# Variants of a minibinder against FlgB

The target is the flagellar basal body rod protein FlgB from Nocardioides.

Target sequence: MSFAVSDAVSEVLHTALNGLTMRQNVTANNIANIDTPNFRASSIDFETSLREAIDSGQVTDNATPSIDVTTTPTDTPVGANNNNVDLRKEEVAMIQTQYQYQVLGQAISNHYQLMQSAAVM

Starting binder sequence: VRRQIRQFRRLIRRMRRTMPEEVAETLEELSGEVFDAADRAADEMGPGASLDAQEYLLLKLAVGLIEAFAEAFERRARR

Structure prediction before any mutation:
Amino acid sequence: MSFAVSDAVSEVLHTALNGLTMRQNVTANNIANIDTPNFRASSIDFETSLREAIDSGQVTDNATPSIDVTTTPTDTPVGANNNNVDLRKEEVAMIQTQYQYQVLGQAISNHYQLMQSAAVM
Amino acid sequence: VRRQIRQFRRLIRRMRRTMPEEVAETLEELSGEVFDAADRAADEMGPGASLDAQEYLLLKLAVGLIEAFAEAFERRARR
């Protein structure tokens, strides 16, 4: 049985999961360095690339979706110790990521539900 | 596919109860648009939709929700 769209969907979901994990790690690293002199916070952006892969038709064309998970320095102004970590901003990012994990988990569950209902096992 | 859309709706409803009110209101607005689009797509494809069509619809829904969360929390962070 051909699962061309299903394979692309699985690839997108796994890449999104990896992106969220990377964001969580980067956010935790920023927080761990709240008191580190000269530290520069980073962020992860993958939602734009995720949308572009869908809108470009990569998922429906049996192509391997190309989704970039990019680490970018933040624009937060430096404060004490020439450190630009903003604890409030990092805590908001952690909460956002936790909710997005749950959405992705539901998406993965739905993917398996559809595959099982369509497959003869 | 409508079962899966309902599952997403149920999840979002639970999550909103654990959010600050301002974020929950923004998410309700943004996610509502995403759910409306998913419902329209489900209506157009009908009950005999292919596996590929269902998978694509649900992927677009999931991505739209992920984007809605990013926007809702970004608005909170800027305020």

All structures and binding effects described here are computed predictions, not experimental findings.

(1) The Met19Gln mutant is predicted to bind far worse than its parent, the starting binder. Met19, in a binder loop, rests against target Tyr99. The mutant cannot be placed reliably on the target, so its contacts are unknown, but a polar amide may suit the aromatic ring less well than methionine does. Met19 stays.

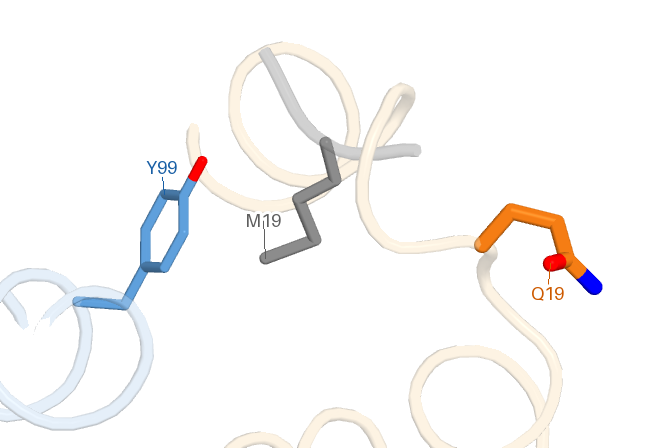
Met19Gln laid onto the parent's pose beside target Tyr99, with the old side chain gray, the new one orange and the target blue. In every panel, a dashed line is a polar contact in that particular model; some don't hold up in repeat predictions, and the text doesn't count them.

(2) Predicted binding after Arg3Gln is on par with that of the parent. Both side chains, in binder helix 1, only graze target Gln113, suggesting that the charge contributes little. The swap is not kept.

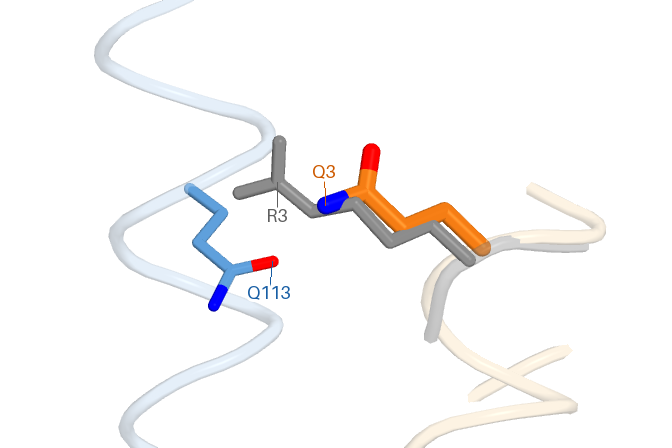
Arg3Gln beside target Gln113.

(3) In the Met15Leu/Glu22Pro/Phe69Ile mutant, the binder's modelled hold on the target is essentially unchanged. Leu15 in helix 1 preserves the packing against target Tyr99 and Gln102, and position 22 in helix 2 makes no lasting contact either way. Ile69 in helix 3 retains target Tyr99 and Gln100 but loses Val103. Aliphatic replacements appear tolerable around Tyr99, and the parent stands.

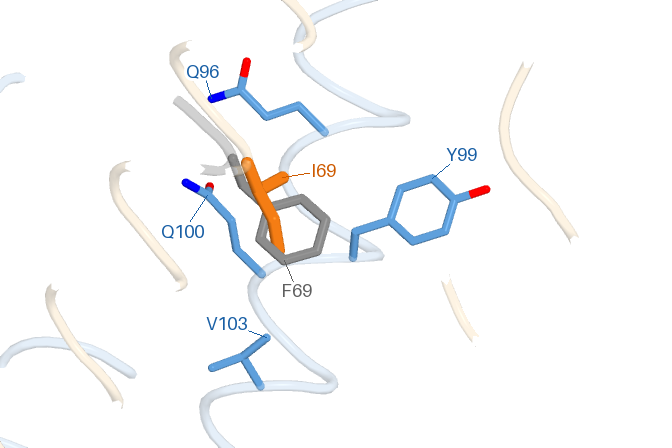
Phe69Ile with target Gln96, Tyr99, Gln100 and Val103.

(4) The predicted binding outcome for Gln7His/Asp52Ser/Ala70Gln, relative to the parent, is neutral. In helix 1, His7 trades hydrogen bonds to target Gln106 and Gln113 for bonding to Asn110. In helix 3, Ser52 still touches target Val5, while Gln70 hydrogen-bonds to target Glu47, which alanine hardly reaches. These contacts bring no net benefit, and no swap is kept.

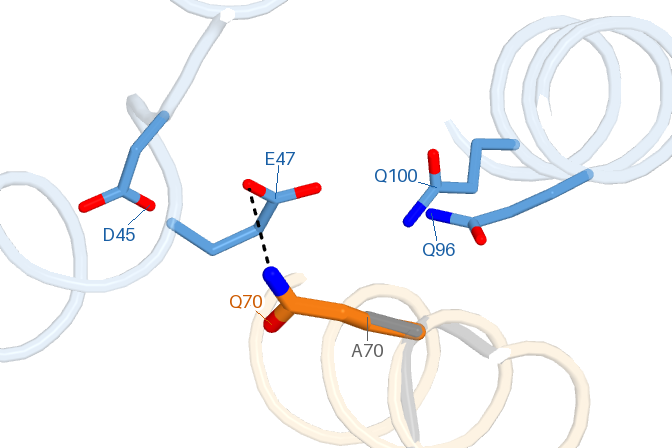
Ala70Gln with target Asp45, Glu47, Gln96 and Gln100.

(5) The Gln54His/Tyr56Ile/Leu59Arg mutant, altered only in helix 3, is predicted to bind worse than the parent. Binder His54 still meets target Leu114, but Ile56 gives up target Ile54, Val59 and Thr60 for Gln58. Binder Arg59 keeps target Val9 and Ile54 while losing Val12, Leu13 and Val59. A charge in this hydrophobic patch is a plausible cause, although the swaps are not separated. The mutant is discarded.

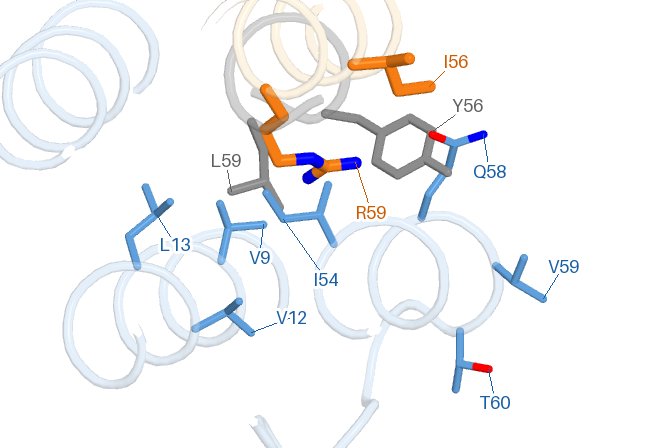
Leu59Arg and Tyr56Ile with target Val9, Val12, Leu13, Ile54, Gln58, Val59 and Thr60.

(6) Computed binding after Leu51Phe roughly matches that of the parent. Leu51 in binder helix 3 lies against target Phe3, Leu114 and Ala118, and the larger ring also reaches Ser6 and Met115. The wider contact yields no evident advantage, so leucine stays.

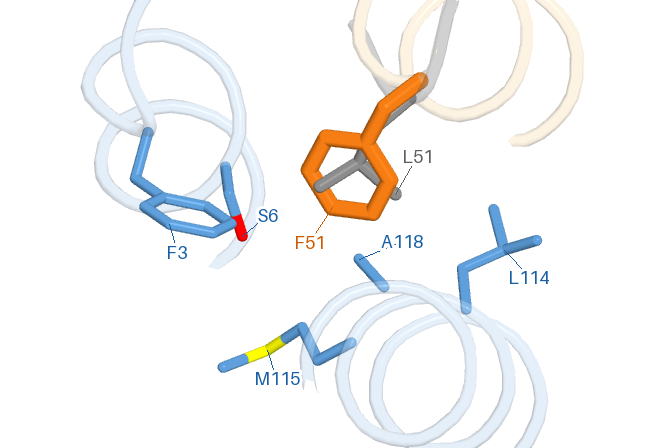
Leu51Phe with target Phe3, Ser6, Leu114, Met115 and Ala118.

(7) In the Gln4Leu mutant, the binder's predicted hold is about the same. This helix 1 position remains against target Asn110 and exchanges a hydrogen bond to Gln113 for nonpolar contact with Leu114. The changes may offset each other, and the parent is retained.

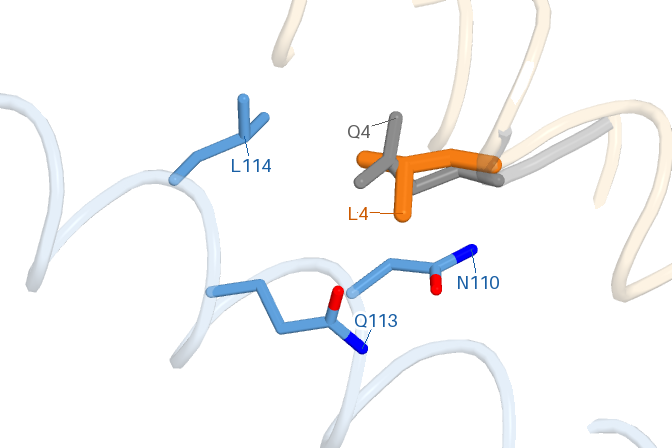
Gln4Leu with target Asn110, Gln113 and Leu114.

(8) Against the parent, Leu59Phe gives neither a gain nor a loss in modelled binding. Like leucine, the ring contacts target Val9, Val12, Leu13, Ile54 and Val59, so this patch seems to accept a larger hydrophobic group. The swap is not adopted.

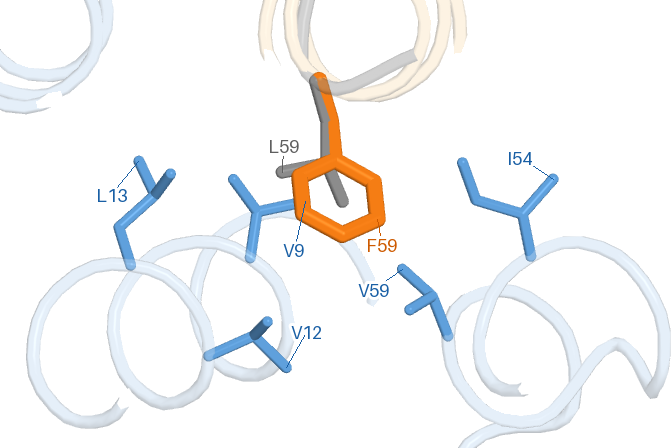
Leu59Phe with target Val9, Val12, Leu13, Ile54 and Val59.

(9) The Ala70Arg mutant is predicted to bind better than the parent. Where alanine scarcely reaches the target from helix 3, arginine forms salt bridges with target Asp45 and Glu47 and lies along Gln96. Charge pairing probably outweighs the nearby positive charge of target Arg23, and it is something the neutral Gln70 of mutant 4 cannot offer. This mutant becomes the parent.

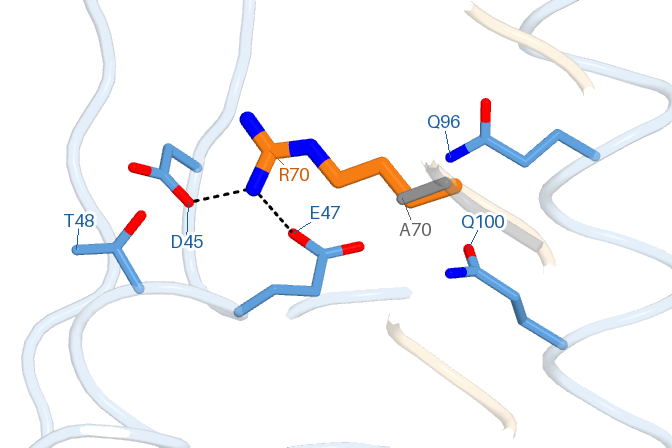
Ala70Arg with target Asp45, Glu47, Thr48, Gln96 and Gln100.

(10) Predicted binding after Asp52Val/Tyr56Ile/Ile66Leu, all in helix 3, is better than that of the parent. Val52 replaces a charge with a nonpolar group beside target Val5. Ile56 keeps target Val59 and Thr60 but loses the hydrogen bond to the target's Ile54 backbone. Leu66 retains target Gln100 and Val103 and leaves Glu47. A better hydrophobic match may be responsible, but no single swap can be credited. All three are carried forward.

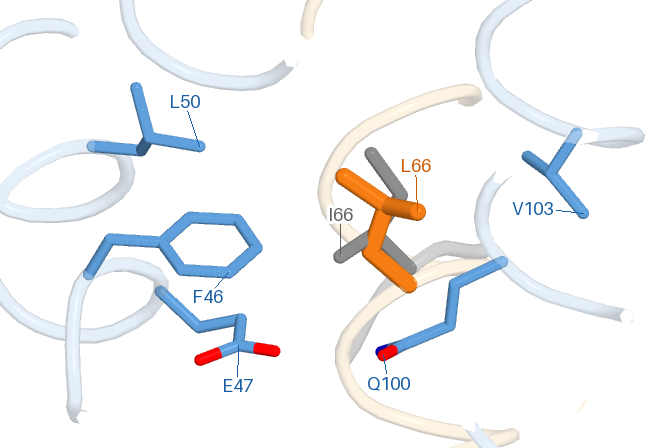
Ile66Leu with target Phe46, Glu47, Leu50, Gln100 and Val103.

(11) In the Ile56Gln mutant, the binder's computed hold is effectively unchanged. Isoleucine sits against target Val59 and Thr60, whereas glutamine only brushes Val59, which suggests that this packing is dispensable. The parent keeps Ile56.

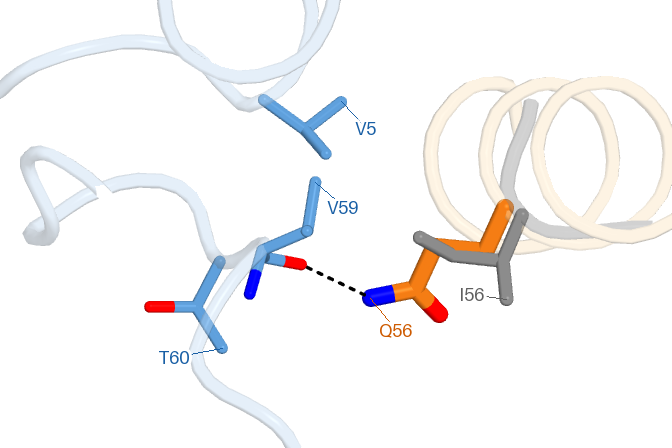
Ile56Gln with target Val5, Val59 and Thr60.

(12) The predicted binding outcome for Gln7Asn/Arg76Tyr/Arg79Gln, compared with the parent, is a gain. The shorter Asn7 hydrogen-bonds to target Asn110 in place of Gln106 and keeps the bond to Gln113. In helix 3, Tyr76 packs against target Val92, whereas arginine makes a backbone hydrogen bond with target Arg88. Binder loop position 79 only skims Arg88 in either form. Removing positive charges near Arg88 may help, though the contributions are unresolved. All three swaps enter the parent.

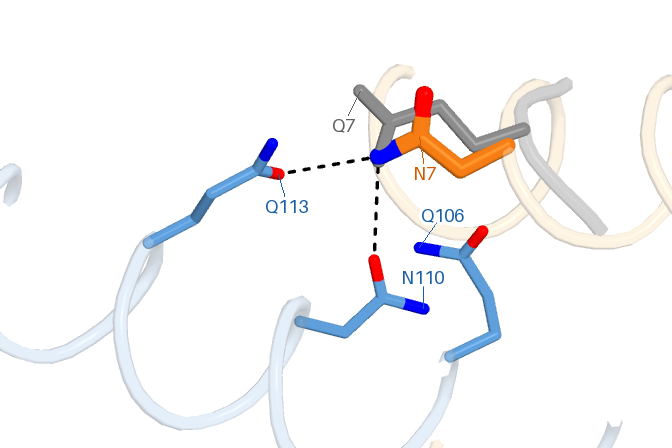
Gln7Asn with target Gln106, Asn110 and Gln113.

(13) The Leu51Phe mutant of this new parent is predicted to bind about as well as the parent does. Leucine here contacts only target Leu114, and phenylalanine adds Ser6, Met115 and Ala118. As in mutant 6, the extra contact does not translate into a benefit, and the swap is dropped.

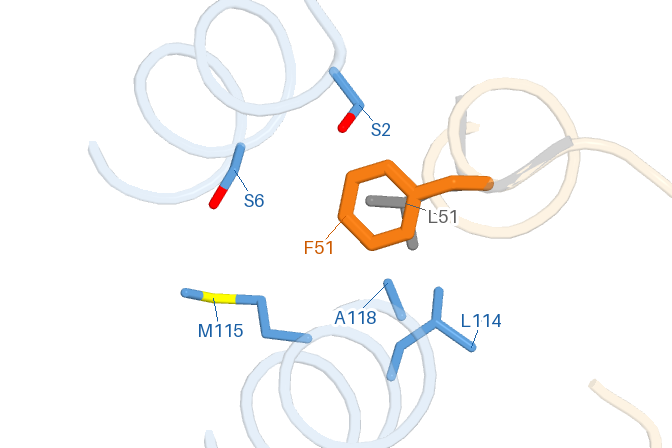
Leu51Phe with target Ser2, Ser6, Leu114, Met115 and Ala118.

(14) Modelled binding after Gln4Tyr/Asn7Tyr/Phe8Tyr is level with that of the parent. In helix 1, Tyr4 and Tyr7 still pack against the target but forfeit the hydrogen bonds to its Asn110 and Gln113. Tyr8 keeps its packing and adds a hydrogen bond to the backbone of target Ala107, which may partly compensate. The parent stands.

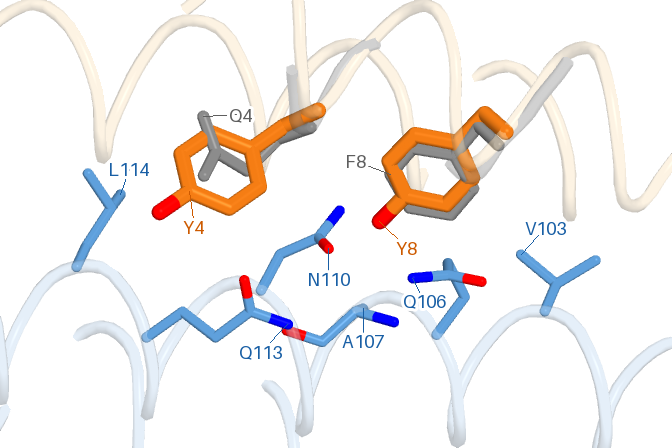
Gln4Tyr and Phe8Tyr with target Val103, Gln106, Ala107, Asn110, Gln113 and Leu114.

(15) In the Met15Ala mutant, the binder's expected hold is much the same. Alanine still touches target Tyr99 but no longer reaches Gln102, while binder Leu11 gains contact with target Val103. A long side chain seems unnecessary here, but the swap is not kept.

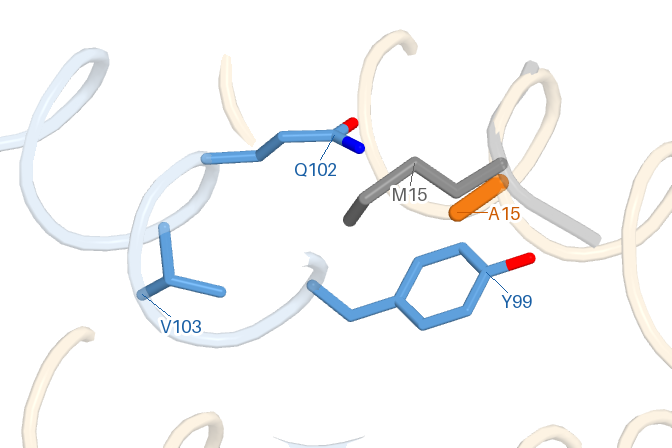
Met15Ala with target Tyr99, Gln102 and Val103.

(16) The predicted binding outcome for Leu11Val/Leu59Lys/Ala77Ile, relative to the parent, is a loss. Val11 in helix 1 keeps target Gln106 but loses Gln102, while Ile77 in helix 3 adds contacts with target Arg88 and Lys89. Binder Lys59 touches target Val9, Val12 and Leu13 but leaves Ile54 and Val59. The parallel with mutant 5 implicates a charge in this nonpolar patch, though neither mutant isolates it. The parent is retained.

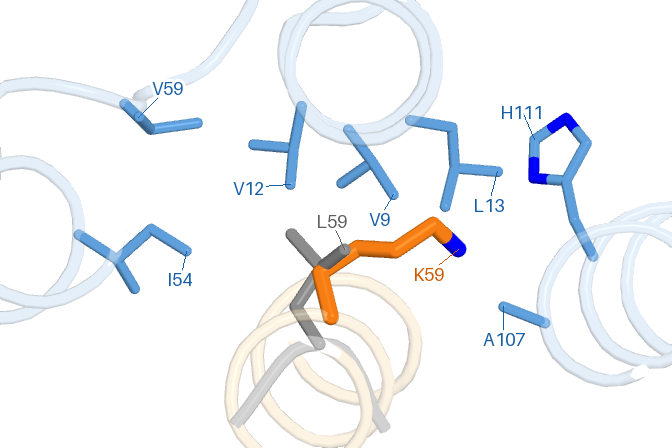
Leu59Lys with target Val9, Val12, Leu13, Ile54, Val59, Ala107 and His111.

The best design overall is mutant 12, which carries Gln7Asn, Asp52Val, Tyr56Ile, Ile66Leu, Ala70Arg, Arg76Tyr and Arg79Gln. It is predicted to bind far better than the starting binder, with a confidently modelled interface.

Final binder sequence: VRRQIRNFRRLIRRMRRTMPEEVAETLEELSGEVFDAADRAADEMGPGASLVAQEILLLKLAVGLLEAFREAFERYARQ

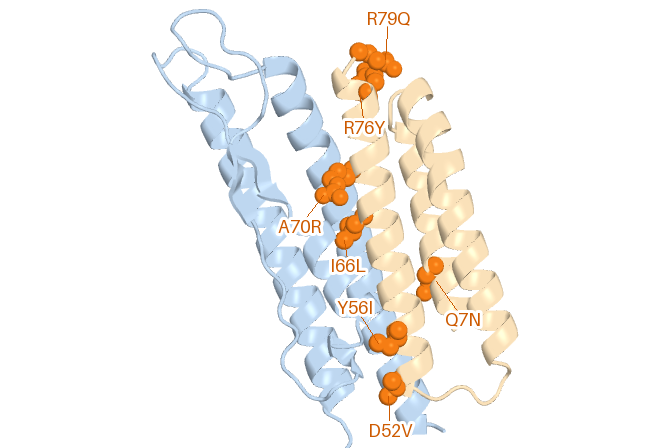
The final complex, with the target pale blue, the binder pale orange and side chains that differ from the start as orange spheres.

The predictions favor a binder that meets FlgB through helices 1 and 3, largely with nonpolar side chains. Binder position 59 suits leucine or phenylalanine against target Val9, Leu13, Ile54 and Val59. Binder Met19 is preferred beside target Tyr99, and binder Leu66, Phe69 and Phe73 cover the target helix from Val92 to Val103. Arginine at binder position 70, paired with target Asp45 and Glu47, gives the only gain traced to a single swap. Binder Val52, Ile56 and Leu66 are favored as a group, as are Asn7, Tyr76 and Gln79.

The predictions argue against glutamine at binder position 19 and, less directly, against a positive charge at 59. Binder positions 3, 4, 15, 51 and 56 tolerate the single swaps tried, and added aromatic bulk at 51 or 59 brings no predicted gain in binding.